# Substitutions in an antibody Fv against a Soonwooa sorting-domain protein

The target is a T9SS type A sorting domain-containing protein from Soonwooa sp., possibly a single domain of it. Its site consists mostly of β-strands, where hydrophobic patches lie beside charged side chains and accessible backbone. All structures and outcomes here are computed from predicted interfaces, not measured.

Target sequence: MVASNGVKASKLTVNVYPNLVIDDINIDLRTSKDGVAKIELYSLDGKLLKYENENLSNGINHIKVVFAQAAKGTKNLILVINTPEGNRISKKLVIK

Starting Fv: VH: EVQLVESGGGLVQPGGSLRLSCAASGFTISTHRIHWVRQAPGKGLEWIGEIYAYVGGTNVHEKFKDRFTISVDKAKNSAYLQMNSLRAEDTAVYYCTREELRRGGIFTLSVWGQGTLVTVSS VL: DIQLTQSPSSLSASVGDRVTITCRASESVSYDDLNYLQWYQQKPGKAPKLLIYAASNLQSGVPSRFSGSGSGTDFTLTISSLQPEDFATYYCQQNLFPTTFGQGTKLEIK

Here is the predicted structure of the unmutated complex.
């Protein structure tokens, strides 16, 4: 029997590494359907620095984002992952 | 100095069409997500959809997808809501609003226009 | 869609009262320790105004008598000492996809 019909555990899993970034950002992303993910990188004041589109498959996906030139001179960023399902997940990044 | 101004509301017959405008000043409209939100008289807020022209993307709620279209004209620094096949239940004040990113990574609807009234009546 | 249900739908209170409004989501709006839930105030004839973002963060320029708390599916907006200018309708909003709003709570001052 389902213990709680009003609250469901999300199957959306996003892991972003490394925590201290030099050149690349790695994203492990589980999706529930095929589609395009839109990966955005923002400064803390809300300026879009870089974006990429990634074609993903249902299941586990591994994405590498090369950001060095777009993020040059910035120590803190917001990574925004727009999933094929339509969700938008934010992660803070620290750049070395 | 950042502003949004809606226009184009008015009286329209059922089955008719209307295009609402959202003119931006103080920022470049295509570089932010713009949302349309409506409010029927005496009722709550209802999200219609969003557009983010810079990275390409329009999302219109499934409820409206077959009748409403959102677009941006960069030259006029404006967003538009095209409404077709209008019904009495589409009578509402229509707002455009701009997303803003907060330091924690949450986007908020912080800049709103004044709204424009659309009345659908025989 | 994630449905947001506010309680109460309306209430009357006196200046100086502590007021609590709840917002319950049909699914969790928390992900990775971030709450995708905001509170807005709307006065008659005006556009909504952001009060609280990410469940508990006070927007700049909003009086400190406003506060928010909660996570997952249950959230609360509190006004610690009600003022005459707080007469308004209050909405919660979640922005996991697609964005939805609560039905609103109309607050009347006695």
């Amino acid at each position: 029997m389902v213990a709680s019909n009003g609250v469901k555990a999300s199957k959306l899993t996003v892991n972003v590494y490394p925590n201290l970034v030099i050149d690349d950002i790695n994203i492990d992303l589980r999706t529930s359907k095929d589609g395009v993910a839109k990966i955005e990188l923002y400064s803390l004041d809300g300026k879009l620095l870089k974006y990429e589109n990634e074609n993903l498959s249902n299941g586990i996906n591994h994405i590498k984002v090369v950001f060095a030139q777009a993020a040059k001179g910035t120590k803190n960023l917001i990574l925004v992952i727009n999933t094929p399902e339509g969700n938008r997940i934010s992660k803070k990044l620290v750049i070395k | 100095e950042v502003q949004l101004v809606e226009s184009g509301g008015g009286l329209v017959q059922p089955g008719g069409s209307l295009r609402l405008s959202c003119a931006a000043s103080g920022f470049t409209i295509s570089t932010h997500r713009i949302h349309w939100v409506r409010q029927a008289p005496g009722k709550g807020l209802e999200w219609i959809g969003e557009i983010y022209a810079y990275v390409g993307g329009t999302n219109v709620h499934e409820k409206f997808k077959d009748r409403f279209t959102i677009s941006v004209d960069k030259a006029k620094n404006s967003a538009y809501l095209q409404m077709n096949s209008l019904r009495a239940e589409d009578t509402a004040v229509y707002y455009c609003t701009r997303e803003e990113l907060r330091r924690g990574g949450i986007f908020t609807l912080s800049v709103w226009g004044q709204g424009t009234l659309v009345t659908v009546s025989s | 869609d994630i449905q947001l249900t506010q309680s109460p739908s309306s209430l009357s209170a006196s200046v100086g009262d502590r007021v609590t409004i709840t917002c319950r989501a049909s699914e969790s709006v928390s992900y990775d320790d971030l709450n995708y839930l905001q509170w807005y105030q709307q006065k008659p004839g005006k556009a909504p105004k952001l009060l609280i973002y990410a469940a508990s963060n006070l927007q700049s320029g909003v009086p400190s008598r406003f506060s928010g708390s909660g996570s997952g599916t249950d959230f609360t907006l509190t006004i610690s000492s009600l003022q005459p200018e707080d007469f308004a309708t209050y909405y919660c909003q979640q922005n996991l996809f697609p964005t939805t709003f609560g039905q609103g709570t109309k607050l009347e001052i006695k």

Numbering is sequential along each chain. Binder residues are marked VH or VL, and unmarked residues belong to the target. Each design is compared with the reference, the best design so far.

## 1. VH 33 and 52

Substituting R to E at position 33 and Y to R at position 52 of VH makes the modelled interaction much weaker. VH E33 pairs with R88 and VH R52 with E40, but the original hydrogen bonds to N82 and Y42 are lost. VH R52 also sits near the like charge of R88, which may further offset the new salt bridges.

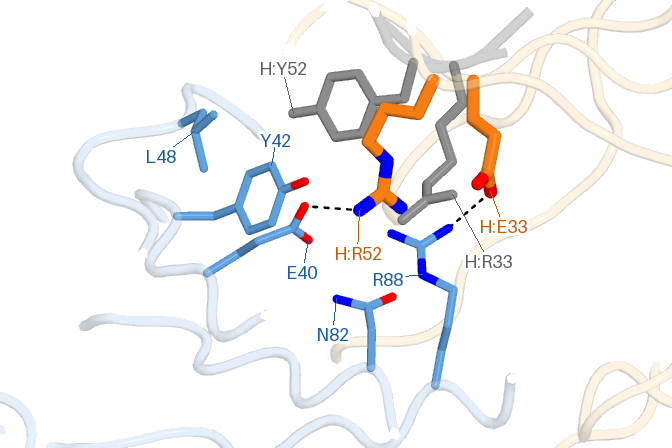
VH R33 to E and Y52 to R near E40, Y42, N82 and R88, with old side chains gray, new ones orange and target residues blue. These views use one predicted model apiece and draw its polar contacts as dashes; the discussion ignores those that don't recur across predictions.

## 2. VH 34

With I to M at position 34 of VH, the design ranks better and becomes the reference. Neither side chain has a lasting target contact in CDR-H1, so the effect is probably indirect. Elsewhere, VL L96 gains a backbone hydrogen bond with R88 and joins VL F97 against L12, while VH G56 releases K38 and VL F97 leaves G86.

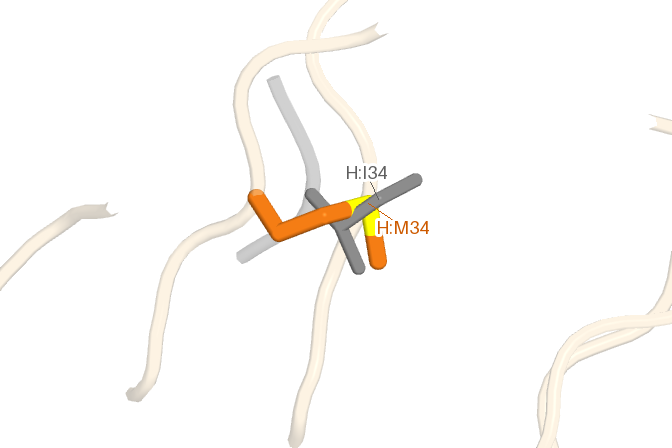
VH I34 to M, with no target residue near enough to draw.

## 3. VH 54 and 105, VL 34

This design combines Y to S at position 54 and G to S at position 105 of VH with L to Y at position 34 of VL, and ranks far worse. In the reference, VH Y54 hydrogen-bonds to E40 and Y42, and the VH G105 backbone to S90, which VL L34 only grazes. The variant cannot be placed reliably, leaving the cause open.

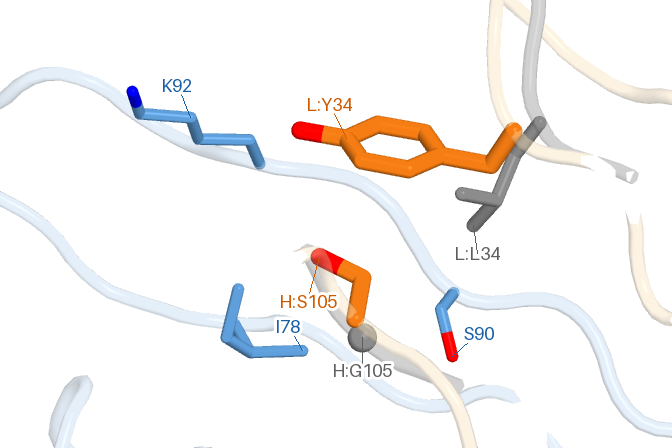
VH G105 to S and VL L34 to Y, overlaid on the reference pose near I78, S90 and K92.

## 4. VH 107, VL 36

Changing F to Y at position 107 of VH and Y to G at position 36 of VL greatly weakens the modelled interaction. No dependable pose emerges. VH F107 had rested against Y42, V80 and R88, where an added hydroxyl may fit poorly, and glycine cannot replace the hydrogen bond from VL Y36 to the S90 backbone.

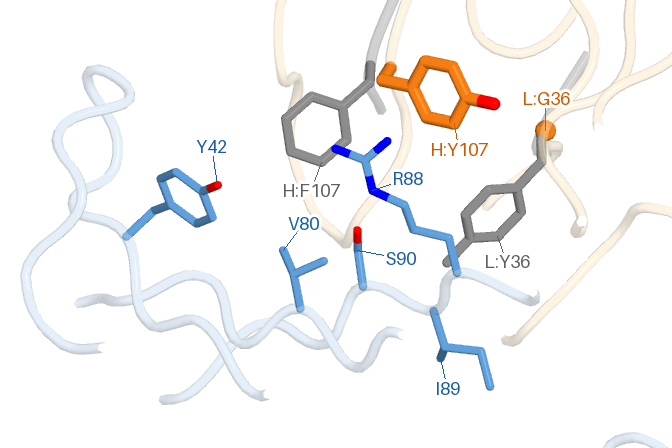
VH F107 to Y and VL Y36 to G, overlaid on the reference pose near Y42, V80, R88 and S90.

## 5. VH 55 and 105, VL 32

VH takes V to I at position 55 and G to S at position 105, and VL takes D to Y at position 32. The design ranks far worse, and its placement is uncertain. Tyrosine removes the charge that paired VL D32 with K91, and isoleucine adds bulk where VH V55 met Y51. VH S105, shared with design 3, may distort CDR-H3, but is never tested alone.

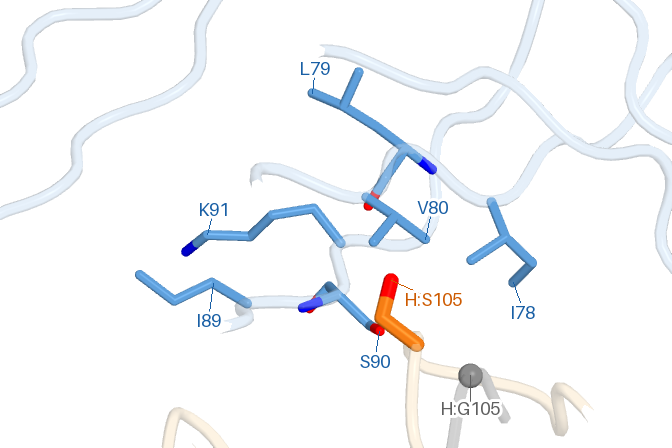
VH G105 to S, overlaid on the reference pose near I78, V80 and S90.

## 6. VH 54, VL 59 and 96

With Y to K at position 54 of VH, plus Q to Y at position 59 and L to F at position 96 of VL, the modelled interaction gets weaker. VH K54 trades the tyrosine's contacts with E40, Y42 and L48 for a backbone hydrogen bond to Y51. VL F96 loses the leucine's packing against L12 and backbone bond with R88. Either loss could matter, while VL 59 stays off the interface.

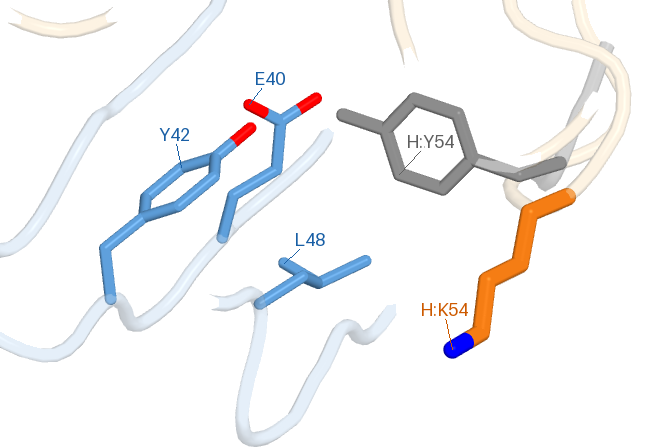
VH Y54 to K beside E40, Y42 and L48.

## 7. VH 33 and 54, VL 97

Substitutions of R to W at position 33 and Y to V at position 54 of VH, with F to T at position 97 of VL, rank far worse. The Fv docks differently, with VH W33 against I78 and K92 and VL T97 against N19. Losing the polar links from VH R33 to E40 and N82 may contribute.

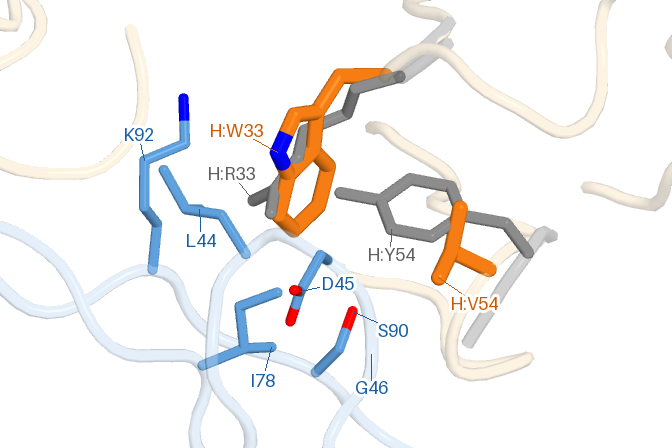
VH R33 to W and Y54 to V near L44, I78 and K92, with the reference overlaid on the new pose.

## 8. VL 31 and 97

In VL, Y to F at position 31 and F to N at position 97 strengthen the modelled interaction, and both are kept. VL F31 gives up a hydrogen bond to the V14 backbone and lies against L12, V14 and I89, a patch that plausibly suits a nonpolar ring. VL N97 merely brushes G86 and N87, whereas phenylalanine leaned on L12 and N87. Neither substitution can be credited alone.

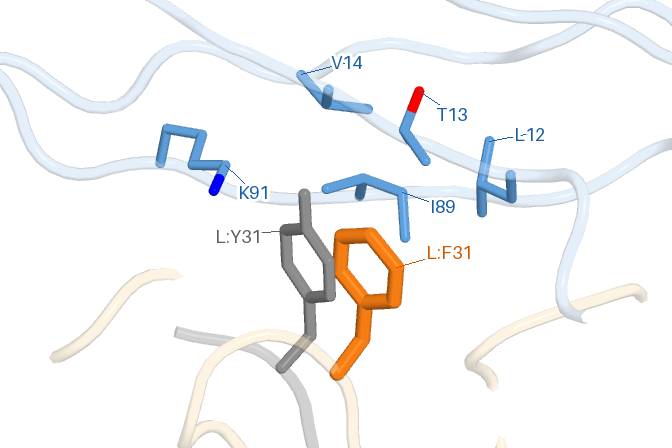
VL Y31 to F beside L12, V14 and I89.

## 9. VH 33 and 54, VL 98

Combining R to Y at position 33 and Y to I at position 54 of VH with P to L at position 98 of VL ranks better, giving a new reference. VH Y33 hydrogen-bonds to E40 and N82 and still lies against R88, presumably without arginine's charge repulsion. VH I54 keeps a backbone bond to Y51, and VL L98, having the amide hydrogen that proline lacks, bonds to the G86 backbone. Nearby, VH V55 gains K38 packing and a backbone bond to N53, and VL N97 reaches the E85 backbone. The gain belongs to the combination.

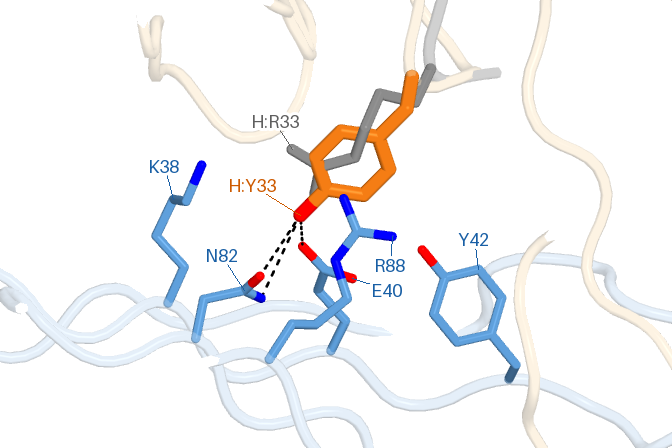
VH R33 to Y among E40, N82 and R88.

## 10. VH 52

On its own, Y to F at position 52 of VH leaves the modelled interaction much weaker. The tyrosine had rested on E40 and hydrogen-bonded to Y42, whereas phenylalanine holds no stable contact. The pose shifts, and CDR-H2 loses its backbone bonds to Y51 and N53, suggesting that the hydroxyl helps seat this version of the loop.

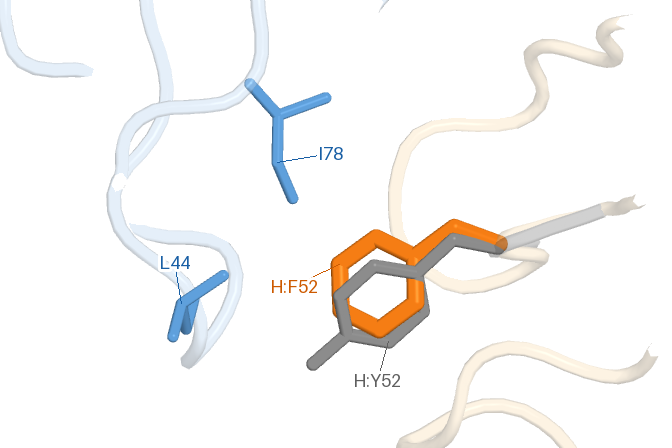
VH Y52 to F near L44 and I78, with the reference overlaid on the new pose.

## 11. VH 52 and 55

Pairing Y to F at position 52 with V to T at position 55 of VH ranks about the same, so the reference stands. VH F52 now nestles against E40, L48 and Y51, while VH T55 retains only the Y51 contact. Threonine apparently compensates for the missing hydroxyl, although the contacts do not show how.

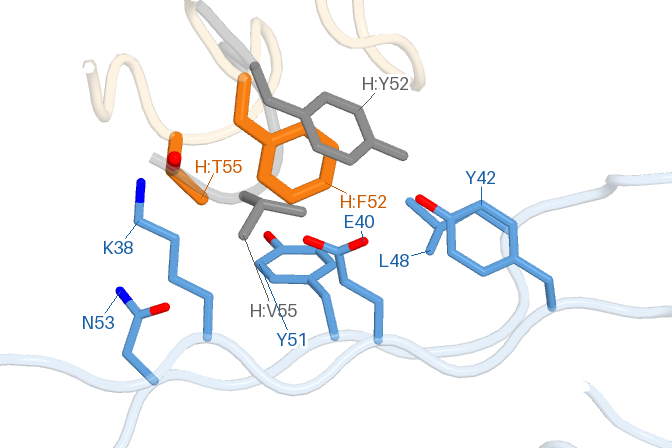
VH Y52 to F and V55 to T near E40, Y42, L48 and Y51.

## 12. VH 29, 54 and 57

In VH, I to V at position 29, I to A at position 54 and G to N at position 57 leave the modelled interaction essentially unchanged and are not kept. VH A54 preserves the backbone bond to Y51, and VH 29 remains off the interface. New K38 contacts from VH G56 and VH N57 may balance the lost hydrogen bonds to Y42 and N53.

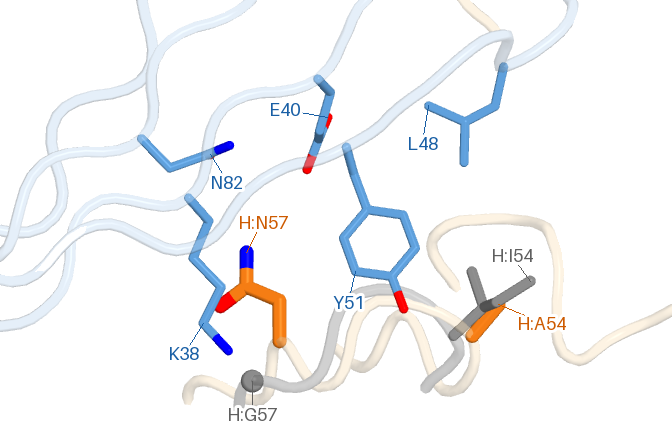
VH G57 to N and I54 to A near K38 and Y51.

## 13. VH 52, VL 96

A design with Y to F at position 52 of VH and L to F at position 96 of VL ranks far worse. It has no trustworthy pose to interpret. The VH substitution, which removes the hydroxyl bonded to Y42, caused a large drop alone in design 10, so the part played by VL F96 is unclear.

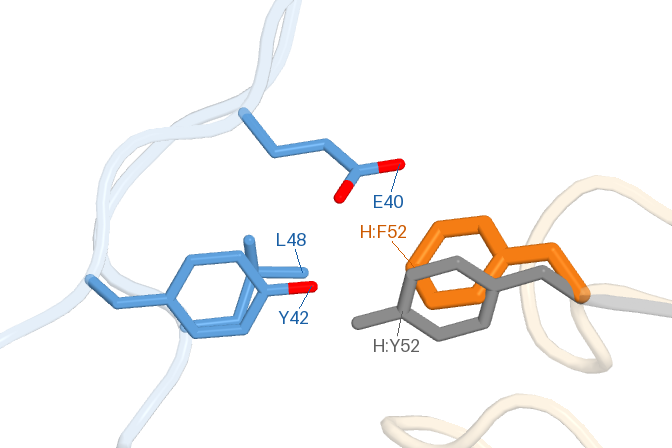
VH Y52 to F, overlaid on the reference pose near E40, Y42 and L48.

## 14. VH 33 and 52, VL 97

After Y to M at position 33 and Y to W at position 52 of VH, with N to T at position 97 of VL, the modelled interaction is far weaker. The replaced residues had hydrogen-bonded to E40, Y42, N82, E85 and N87. Perhaps for want of that network, the Fv reorients, bringing VH W52 against L44 and I78.

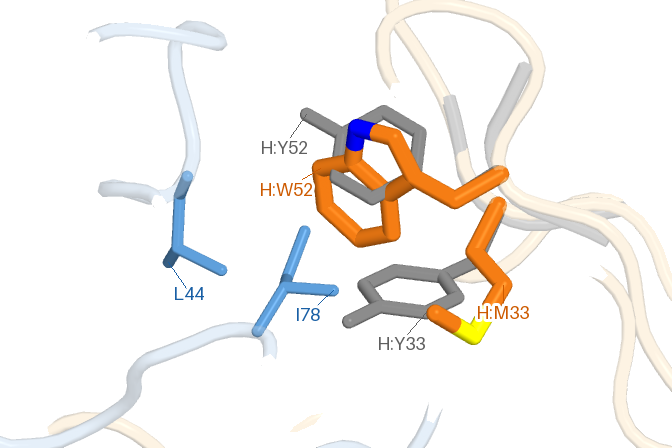
VH Y33 to M and Y52 to W near L44 and I78, with the reference overlaid on the new pose.

## 15. VH 55 and 107, VL 100

Here V to A at position 55 and F to L at position 107 of VH accompany T to V at position 100 of VL, and the design ranks worse. VH A55 no longer reaches K38, and VH L107 keeps V80 and R88 but loses Y42. Reduced packing is a likely cause, since VL 100 makes no consistent contact.

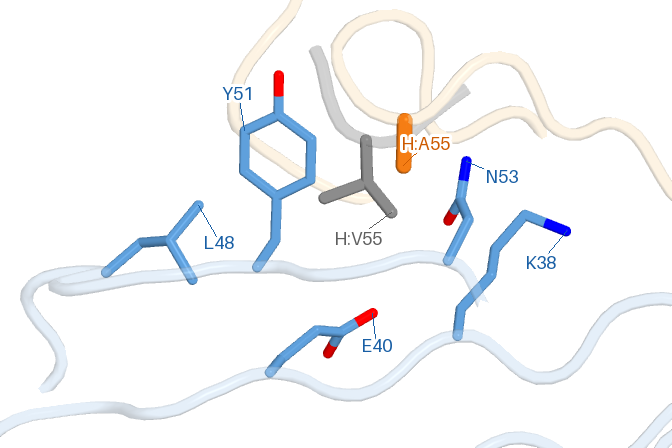
VH V55 to A beside K38, Y51 and N53.

## 16. VH 56, VL 27 and 36

Introducing G to I at position 56 of VH, with E to L at position 27 and Y to S at position 36 of VL, sharply weakens the modelled interaction. The pose changes. Of the replaced residues, only VL Y36 had substantial contacts, with I89 and the S90 backbone. Their loss may matter, as in design 4, though replacing glycine could also strain CDR-H2.

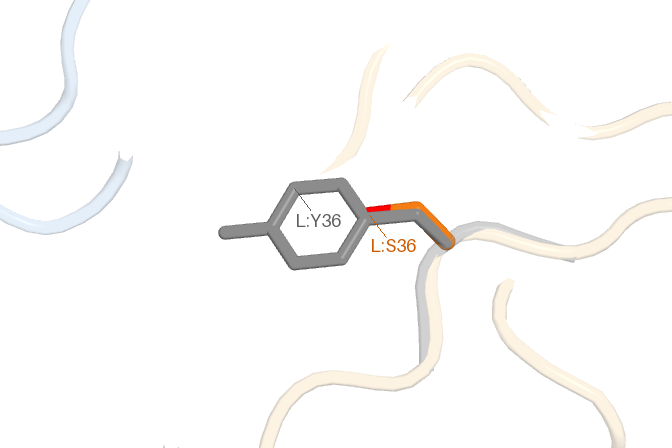
VL Y36 to S, with the reference overlaid on the new pose and no target residue near enough to draw.

## 17. VH 33

The single substitution Y to E at position 33 of VH ranks far worse. The contacts with E40, N82 and R88 vanish, and VH E33 pairs with K92 in a different pose. As in design 1, a salt bridge seems a poor exchange for the hydrogen bonding and packing at this position.

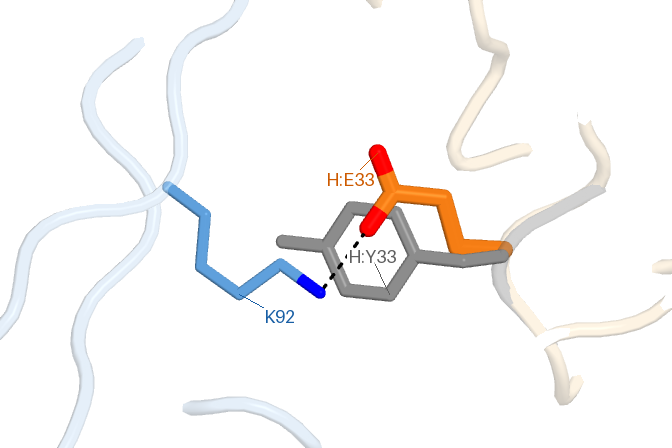
VH Y33 to E near K92, with the reference overlaid on the new pose.

## What the predictions favor

Design 9 is the best overall and ranks far better than the start, with a confidently predicted interface. It carries M34, Y33 and I54 in VH, and F31, N97 and L98 in VL.

Final Fv: VH: EVQLVESGGGLVQPGGSLRLSCAASGFTISTHYMHWVRQAPGKGLEWIGEIYAIVGGTNVHEKFKDRFTISVDKAKNSAYLQMNSLRAEDTAVYYCTREELRRGGIFTLSVWGQGTLVTVSS VL: DIQLTQSPSSLSASVGDRVTITCRASESVSFDDLNYLQWYQQKPGKAPKLLIYAASNLQSGVPSRFSGSGSGTDFTLTISSLQPEDFATYYCQQNLNLTTFGQGTKLEIK

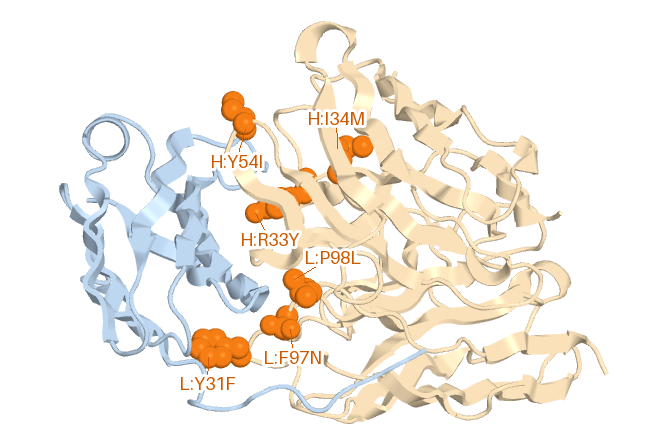
The final complex, with the target pale blue, the binder pale orange and side chains that differ from the start as orange spheres.

The predictions favor a neutral, hydrogen-bonding aromatic at VH 33, between E40, N82 and R88, with acidic residues placed elsewhere: VH E50 and VH E99 against R88, and VL D32 against K91. Hydrophobic VH L101 and VH F107 cover the surface around Y42, I78 and V80, while VL F31 covers L12, V14 and I89. Tyrosine is the safer choice at VH 52, although phenylalanine is tolerated alongside VH T55.

Hydrogen bonds involving backbone complete the interface, linking VH 54 and 55 to Y51 and N53, VH G105 and VL Y36 to S90, and VL 96 to 98 to the stretch from E85 to R88. The predictions disfavor glutamate at VH 33. Less certainly, because these changes came only in combinations, they also argue against shrinking VL Y36 or replacing VH G105, VH F107 or VL L96.